How does an antibody hold on to a helical surface crowded with positive charge? The target, small ribosomal subunit protein bS20, presents arginines and lysines whose long stems are greasy and whose tips need water or a polar partner. Between them lie small hydrophobic patches, so a binder has both charge and shape to match.

Target sequence: MANHKSALKRIKQTEKRTERNRHVRSTLRTFIKRVREAVAAKDANLAKEALAAAIPVIDGAASKGVIHSSNASRSVSRLTKLVNTLS

Starting antibody Fv: VH: EVQLVQSGAEVKKPGSSVKVSCKASGYTFTDDEINWVRQAPGQGLEWMGEILPEFDITFYAQKFQGRVTITADKSTSTAYMELSSLRSEDTAVYYCARDPFGSKGLLSLDYWGQGTTVTVSS VL: DIQMTQSPSSLSASVGDRVTITCRISENVSNLLAWYQQKPGKAPKLLIYAADNLEDGVPSRFSGSGSGTDFTLTISSLQPEDFATYYCQHYRGDIWTFGQGTKLEIK

This is the structural model for those sequences.
């Protein structure tokens, strides 16, 4: 018979990881949207500030395994290019 | 040319679920977001939620939280919206629409699918 | 909740008239407002984004103005094909919100 306590522990750990990942994804969405809001408003200073705040959030999501590191790098590059269109 | 092509009309009974597909073409699917908006007969537009396919990031309008699931399949460039526990007031036309994140940083919906009519009747 | 009111809810006008539709929002949304046109049986079509930017392929008789809480869509000379329902839409507080619509009919 499979280890029942080990299976229950794994289920509980999966539930905690799922909730943390949901919070990480929600935070990531918010910071990405703030960059997009500033660019849509054509506010270069706000866009640069929003980008600077978003980069550690994107990189942190990759460190936590919520997103792949190559997707994080691509997103930072694309957001940077988007902000630079305001220069 | 950007196109969003949705699945066909559906007739459903109360308490069931519906899953509508939205196949995107003419752009890089992971560059932009897909939003879902519905319109009940004779009514206005109602936002349901969104997905950013690159990161599988979703966000749902509070009214639909717990009943709606939005997903994306990057390999087929297709987004899906599933609405569960259907009621008669869920009878509407369901649209997918693109928010061009990667091209202009807009927060507007520049291309829309043709709409999918979902009828919920006993 | 962010409240959004379009005015008028309906109007009748003649070809050639100047038509003005307003959208009032209970919170400052900066310039993050869009206007859509919807004809019966069709999906909405984007007209104006970021308050005053004309979408490609939209006739120049359409224009948008405003910022903050009060926004206006203007059709400078109404054409027969402009019969439709018009919606404003904003993004604030992580959500997308549409106005209730303005139905435009020809006299």
């Amino acid at each position: 018979m499979a280890n029942h306590k080990s299976a229950l522990k794994r289920i509980k750990q999966t539930e905690k990881r799922t909730e943390r990942n949901r919070h990480v994804r929600s935070t990531l969405r918010t910071f990405i949207k703030r960059v997009r809001e500033a660019v849509a408003a054509k506010d270069a200073n706000l866009a640069k500030e929003a980008l600077a705040a978003a980069i550690p959030v994107i990189d942190g999501a990759a460190s936590k395994g919520v997103i792949h590191s190559s997707n994080a790098s691509r997103s930072v590059s694309r957001l940077t290019k988007l902000v630079n269109t305001l220069s | 040319e950007v196109q969003l092509v949705q699945s066909g009309a559906e007739v459903k009974k109360p308490g069931s679920s519906v899953k509508v597909s939205c196949k995107a073409s003419g752009y890089t699917f992971t560059d932009d977001e897909i939003n879902w908006v519905r319109q009940a007969p004779g009514q206005g537009l109602e936002w349901m939620g969104e997905i950013l396919p690159e990161f599988d990031i979703t966000f749902y309008a509070q009214k639909f939280q717990g009943r709606v699931t939005i997903t994306a399949d990057k390999s087929t460039s297709t987004a899906y919206m599933e609405l569960s526990s259907l009621r008669s007031e869920d009878t509407a036309v369901y649209y997918c629409a693109r928010d061009p994140f990667g091209s202009k940083g807009l927060l507007s919906l520049d291309y829309w699918g043709q709409g999918t009519t979902v009828t919920v009747s006993s | 909740d962010i409240q959004m009111t379009q005015s008028p809810s309906s109007l009748s006008a003649s070809v050639g008239d100047r038509v003005t539709i307003t959208c009032r929002i209970s919170e400052n949304v900066s310039n993050l407002l869009a206007w859509y046109q919807q004809k019966p049986g069709k999906a909405p079509k984007l007209l104006i984004y970021a308050a005053d930017n004309l979408e490609d392929g939209v006739p120049s008789r359409f224009s948008g103005s405003g910022s903050g809480t009060d926004f206006t869509l203007t059709i400078s000379s109404l054409q027969p094909e402009d019969f439709a329902t018009y919606y404003c839409q904003h993004y604030r507080g992580d959500i997308w919100t549409f106005g209730q619509g303005t139905k435009l009919e020809i006299k």

HC and LC mark the antibody's heavy and light chains, each numbered sequentially, and residues without a chain label belong to the target. All structures and binding effects here come from computer modelling, and none from the bench. Each candidate is built on the running best, initially the starting design, and compared with it.

## Candidate 1

What do HC E50T, HC F101Y and LC N31F together do to binding?

Prediction: They weaken it.

HC Glu50 normally forms salt bridges with Arg29 and Lys33, HC Phe101 nestles among Ile32, Arg36, Arg78 and Leu79, and LC Asn31 hydrogen-bonds to the Ala40 backbone. The candidate has no reliable modelled placement. Lost polar partners or a hydroxyl in a greasy spot could each be responsible.

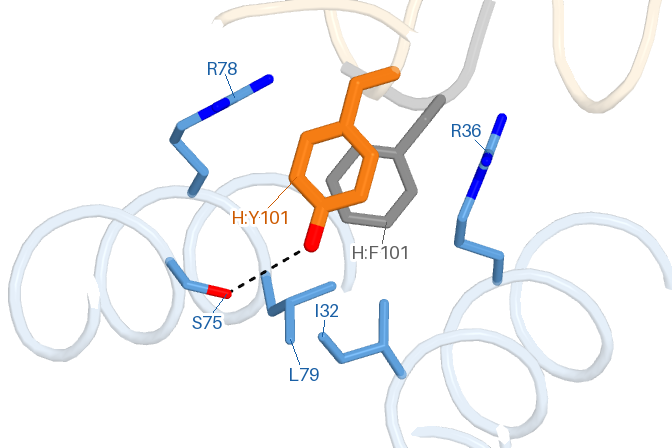
HC F101Y is shown with the old side chain gray, the new one orange, and target residues including Ile32, Arg36 and Leu79 blue. Here and below, any dashes link polar atoms that lie close in one sampled model; the text follows the consensus of the predictions, so the two can differ.

## Candidate 2

How would you describe the impact of LC Y91D and LC D94E on binding?

Prediction: Strongly negative, most likely.

LC Tyr91 lies against Lys33 and Glu37, while LC Asp94 pairs with Arg29. With both replaced, the docking becomes uncertain. Glutamate preserves the charge at LC 94, so suspicion falls on trading a ring for an acid beside Glu37, though that mutation is not isolated.

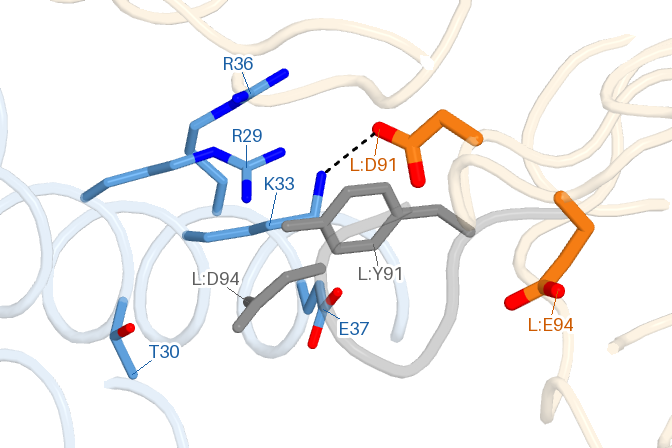
LC Y91D and D94E are shown with Arg29, Lys33 and Glu37.

## Candidate 3

Imagine a binder differing from the running best only by HC L107P and LC D94R. How would its affinity compare?

Prediction: Comparable, roughly unchanged.

HC Leu107 rests on Arg36 and Glu37, whereas proline just grazes Arg36 and Ala40. LC Arg94 gives up the Arg29 salt bridge and nears the like-charged Arg34, but keeps the backbone hydrogen bond and reaches Thr30 and Lys33. Nearby, HC Glu33 loses Arg36 as HC Gly105 bonds to it. Gains and losses seem to cancel.

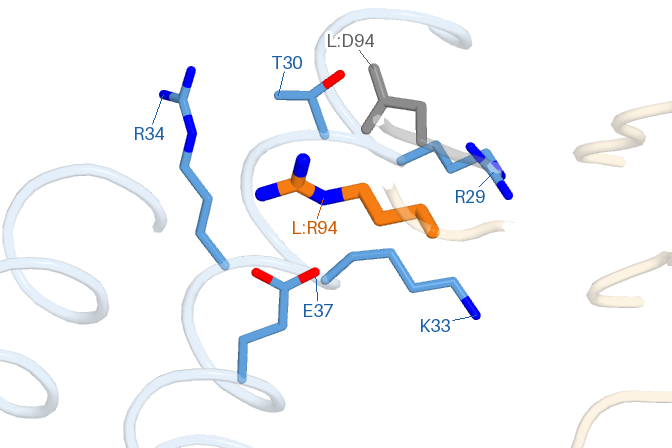
LC D94R is shown with Arg29, Thr30, Lys33 and Arg34.

## Candidate 4

What happens to binding with HC D99Y and LC L32K?

Prediction: It weakens greatly.

HC Asp99 bridges Lys33 and Arg36, and LC Leu32 contacts Glu37 and Ala40. No dependable complex emerges. Tyrosine cannot offset those basic side chains, a plausible cause, although the lysine may contribute.

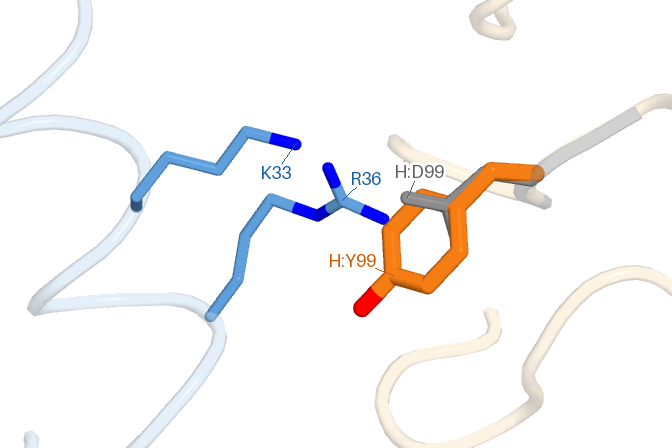
HC D99Y, laid onto the earlier design's pose, is shown with Lys33 and Arg36.

## Candidate 5

How would you rate the impact of HC T28I?

Prediction: Negligible, most likely.

Threonine and isoleucine both merely brush Arg74. At this rim position, extra hydrophobic surface apparently finds little to cover.

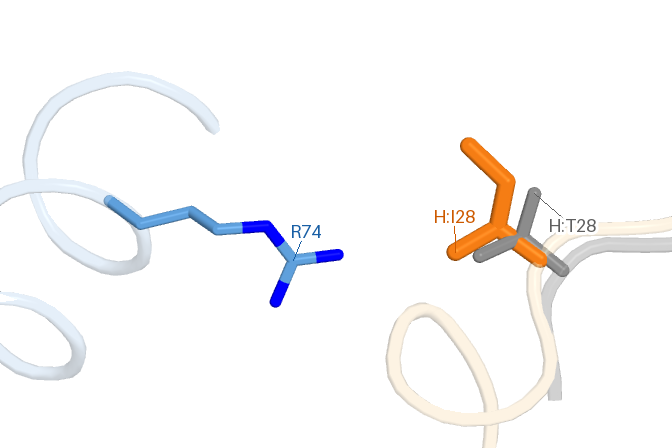
HC T28I is shown with Arg74.

## Candidate 6

Suppose the running best acquires HC F55N and HC D99Y. How would its affinity compare?

Prediction: Much lower.

HC Phe55 fills a patch formed by Leu28, Ile32, Ile67, Asn71 and Ser75, which small, polar asparagine is poorly suited to cover. The acid facing Lys33 and Arg36 also disappears again. The model cannot settle on a binding mode, and the two effects remain entangled.

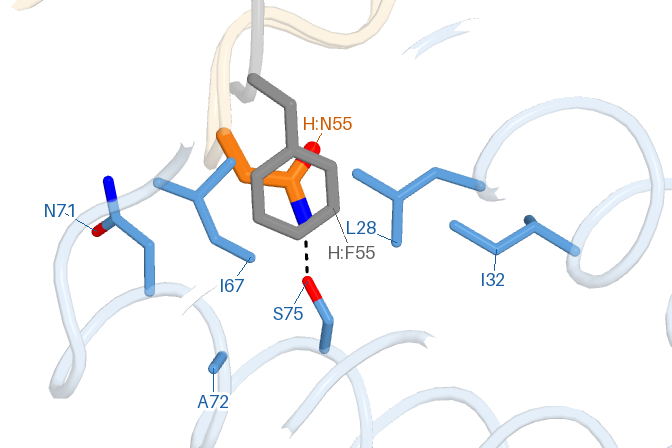
HC F55N is shown with Leu28, Ile32, Ile67 and Asn71.

## Candidate 7

What does HC K104R do to binding?

Prediction: It probably weakens it.

Either side chain only skims Leu82. Elsewhere, HC Glu54 loses its salt bridge to Arg78 and LC Asn31 its hydrogen bond to Ala40, so any cost seems indirect.

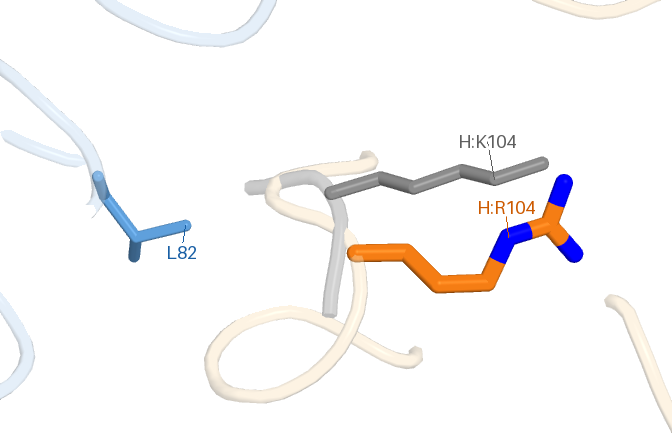
HC K104R is shown with Leu82.

## Candidate 8

How would you describe the impact of HC T30D and LC L32R?

Prediction: Negligible, most likely.

HC Thr30 lightly touches Arg74 and Arg78; aspartate grazes only Arg74, forming no salt bridge. LC Arg32 keeps leucine's contact with Glu37 but loses Ala40. This pairing tolerates a positive charge at LC 32, which points toward HC D99Y as the trouble in candidate 4.

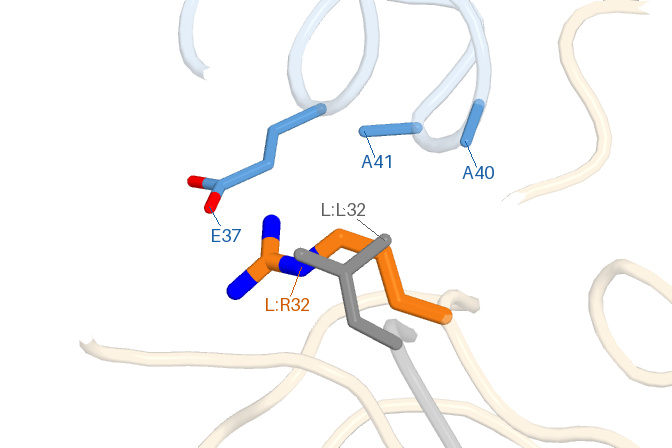
LC L32R is shown with Glu37, Ala40 and Ala41.

## Candidate 9

Picture the running best with HC F59E and HC D99W. How would its affinity compare?

Prediction: Far lower.

The HC Phe59 ring that leans on Arg29 is gone, and bulky tryptophan replaces the acid serving Lys33 and Arg36. No trustworthy arrangement results. Every candidate replacing HC Asp99 fares badly, suggesting that its charge or small size matters, though each carries a second mutation.

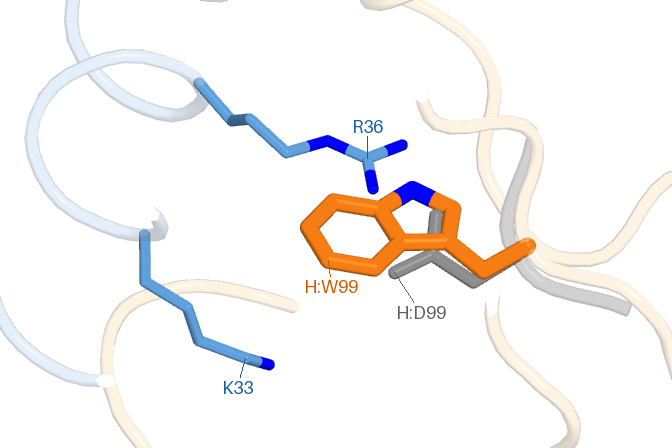
HC D99W is shown with Lys33 and Arg36.

## Candidate 10

What do HC I57W, HC F101K and LC L32K do to binding?

Prediction: They weaken it severely.

HC Ile57 fits against Arg25, Leu28 and Arg29, where tryptophan may be too large. Lysine at HC 101 would put positive charge between Arg36 and Arg78 in place of a ring, while LC 32 loses its leucine beside Glu37. The model finds no convincing fit, so these explanations remain conjecture.

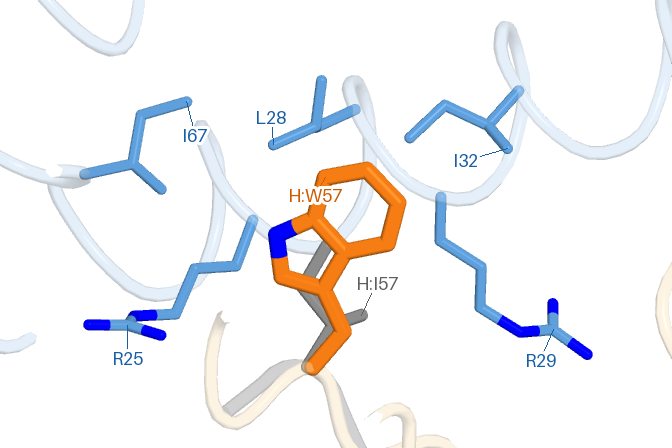
HC I57W, laid onto the earlier design's pose, is shown with Arg25, Leu28 and Arg29.

## Candidate 11

How would you judge the impact of LC A50V and LC D94L?

Prediction: Positive, most likely.

LC Val50, like alanine, only brushes Ala40. LC Leu94 surrenders the Arg29 salt bridge, retains the backbone hydrogen bond and settles against Thr30 and Lys33. HC Pro100 gains a backbone bond to Arg36, and HC Leu106 meets Ala40. Closer packing may explain the gain, though neither mutation can claim it alone. This becomes the running best.

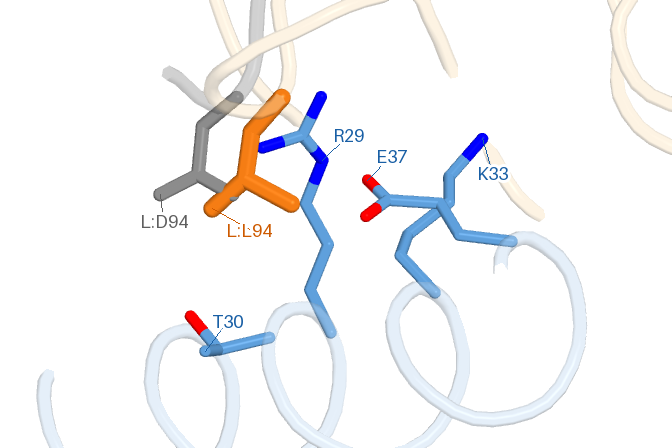
LC D94L is shown with Arg29, Thr30 and Lys33.

## Candidate 12

Imagine adding HC G102L, HC L107Y and LC Y91E. How would affinity compare with the running best?

Prediction: Much lower.

HC Gly102 has no steady target contact, but leucine could restrict its loop. Tyrosine enlarges HC 107 beside Arg36 and Glu37, and LC 91 again swaps its ring for an acid near Glu37. The complex cannot be placed with confidence, leaving the blame unassigned.

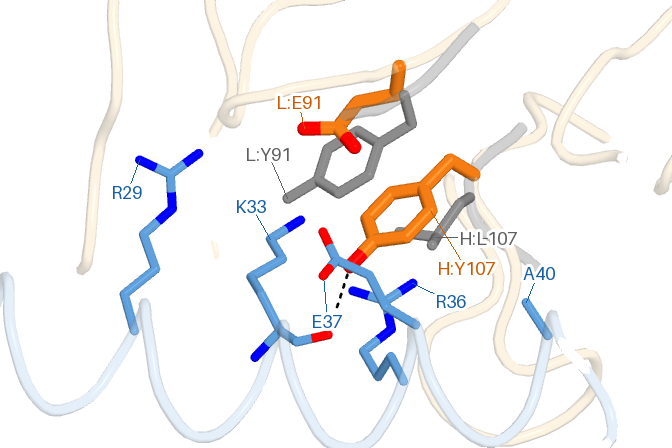
HC L107Y and LC Y91E are shown with Lys33, Arg36 and Glu37.

## Candidate 13

What do HC E54K, HC F59I and HC L106D do to binding?

Prediction: They weaken it sharply.

HC Glu54 pairs with Arg74 and Arg78; lysine touches Asn71 but confronts those arginines with like charge. HC Ile59 preserves contact with Arg29, while HC Asp106 abandons leucine's hold on Ala40. Despite some new bonds elsewhere, HC Glu50 and LC Leu94 lose theirs to Arg29. Repulsion is a likely contributor.

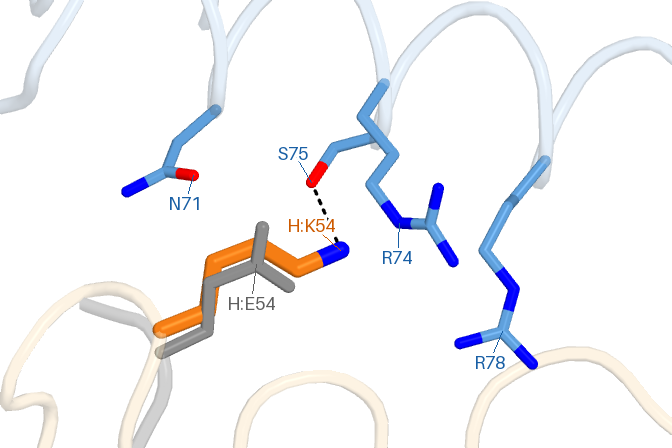
HC E54K is shown with Asn71, Arg74 and Arg78.

## Candidate 14

How would you describe the impact of HC S103Q?

Prediction: Positive, most likely.

Serine makes no lasting contact, glutamine just reaches Leu82, and HC Phe101 slips off Ile32. These contacts do not explain the gain, but the mutation acts alone and joins the running best.

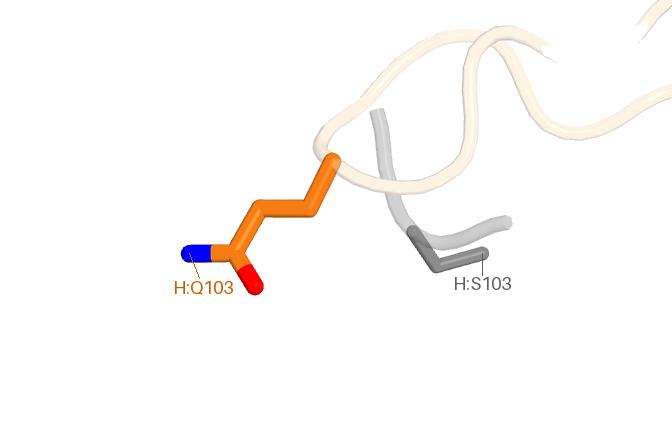
HC S103Q is shown with no target residue close enough to be drawn.

## Candidate 15

Imagine a binder differing from the running best only by LC L94I. How would its affinity compare?

Prediction: Far lower.

The backbone bond to Arg29 survives, but isoleucine lies against Arg29 instead of Thr30 and Lys33. It thus offers neither leucine's reach nor aspartate's salt bridge. Branching close to the backbone may be the problem, although the contacts hardly account for so large a drop.

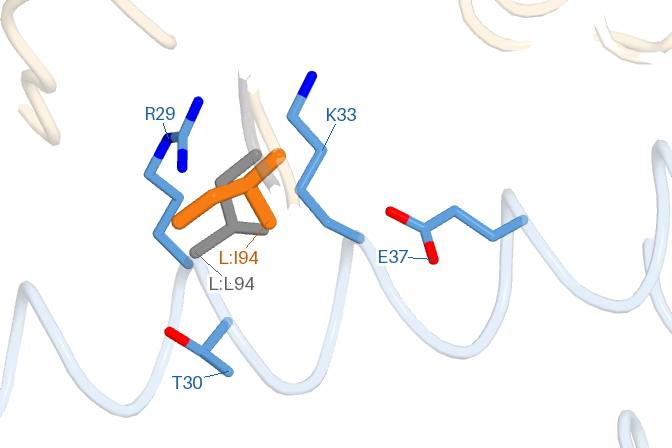
LC L94I is shown with Arg29, Thr30 and Lys33.

## Candidate 16

What do HC I57M, HC T58S and LC L94D do to binding?

Prediction: They strengthen it.

HC Met57 keeps isoleucine's contacts with Arg25 and Leu28 but releases Arg29. HC 58 has no steady contact before or after. LC Asp94 leaves Lys33, restores the Arg29 salt bridge and hydrogen-bonds to Thr30. HC Glu54 also engages Asn71 and Arg74 more closely, and HC Phe59 reaches Arg25. The credit belongs to the group, and all three mutations enter the running best.

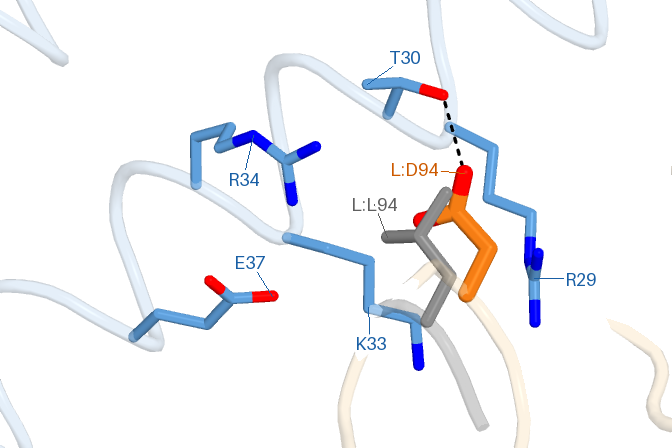
LC L94D is shown with Arg29, Thr30 and Lys33.

## Candidate 17

How would you rate the impact of HC Q103P and LC D94Y?

Prediction: Negligible, most likely.

In the running best, HC Gln103 now touches Val39 and hydrogen-bonds to Thr85; proline rests on Leu82 instead. LC Tyr94 exchanges the Arg29 salt bridge for packing against Thr30 and Lys33 and a hydrogen bond to Arg34. The trades appear even, and neither mutation is kept.

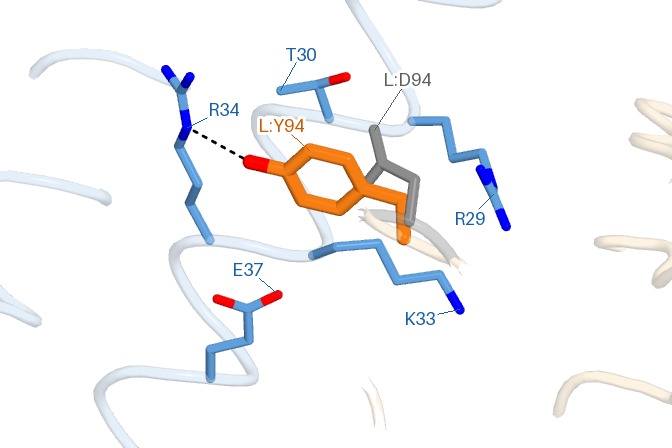
LC D94Y is shown with Arg29, Thr30, Lys33 and Arg34.

## What this target wants

The overall best is candidate 16, predicted to bind far better than the start. It carries HC I57M, T58S and S103Q and LC A50V, with LC 94 back at aspartate.

Final sequence: VH: EVQLVQSGAEVKKPGSSVKVSCKASGYTFTDDEINWVRQAPGQGLEWMGEILPEFDMSFYAQKFQGRVTITADKSTSTAYMELSSLRSEDTAVYYCARDPFGQKGLLSLDYWGQGTTVTVSS VL: DIQMTQSPSSLSASVGDRVTITCRISENVSNLLAWYQQKPGKAPKLLIYVADNLEDGVPSRFSGSGSGTDFTLTISSLQPEDFATYYCQHYRGDIWTFGQGTKLEIK

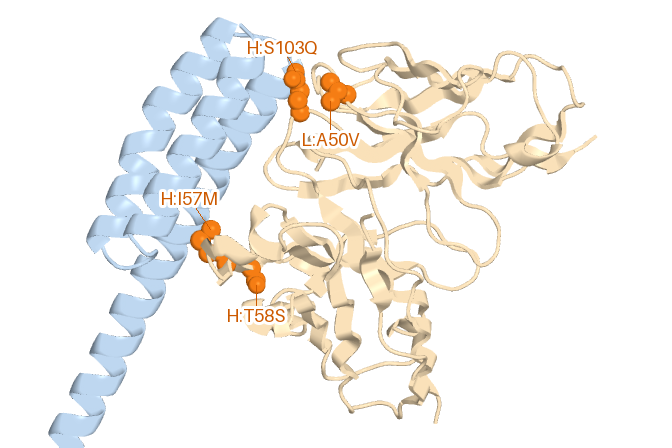
The whole final complex is shown with the target pale blue, the binder pale orange, and side chains differing from the start as orange spheres.

The predictions favor acids aimed directly at the basic side chains: HC Glu33 and HC Asp99 at Lys33 and Arg36, HC Glu50 at Arg29 and Lys33, and HC Glu54 at Arg74. Around these they favor rings, with HC Phe55 over Ile32 and Ile67, HC Phe101 against Leu79 and neighboring arginines, and LC Tyr91 over Lys33 and Glu37. HC Met57, Phe59, Leu106 and Leu107 extend the hydrophobic cover. Much of this evidence comes from grouped mutations.

Glutamine at HC 103 is the only gain traced to a single mutation. LC 94 accepts either aspartate paired with Arg29 or a longer side chain reaching Thr30 and Lys33, while rim positions such as HC 28 seem to offer little.

The predictions argue against isoleucine at LC 94 and, less directly, against aromatics at HC 99, lysine among the arginines at HC 54 or HC 101, and acids at LC 91. Even on so positive a surface, an acid appears useful only where it meets a suitable partner.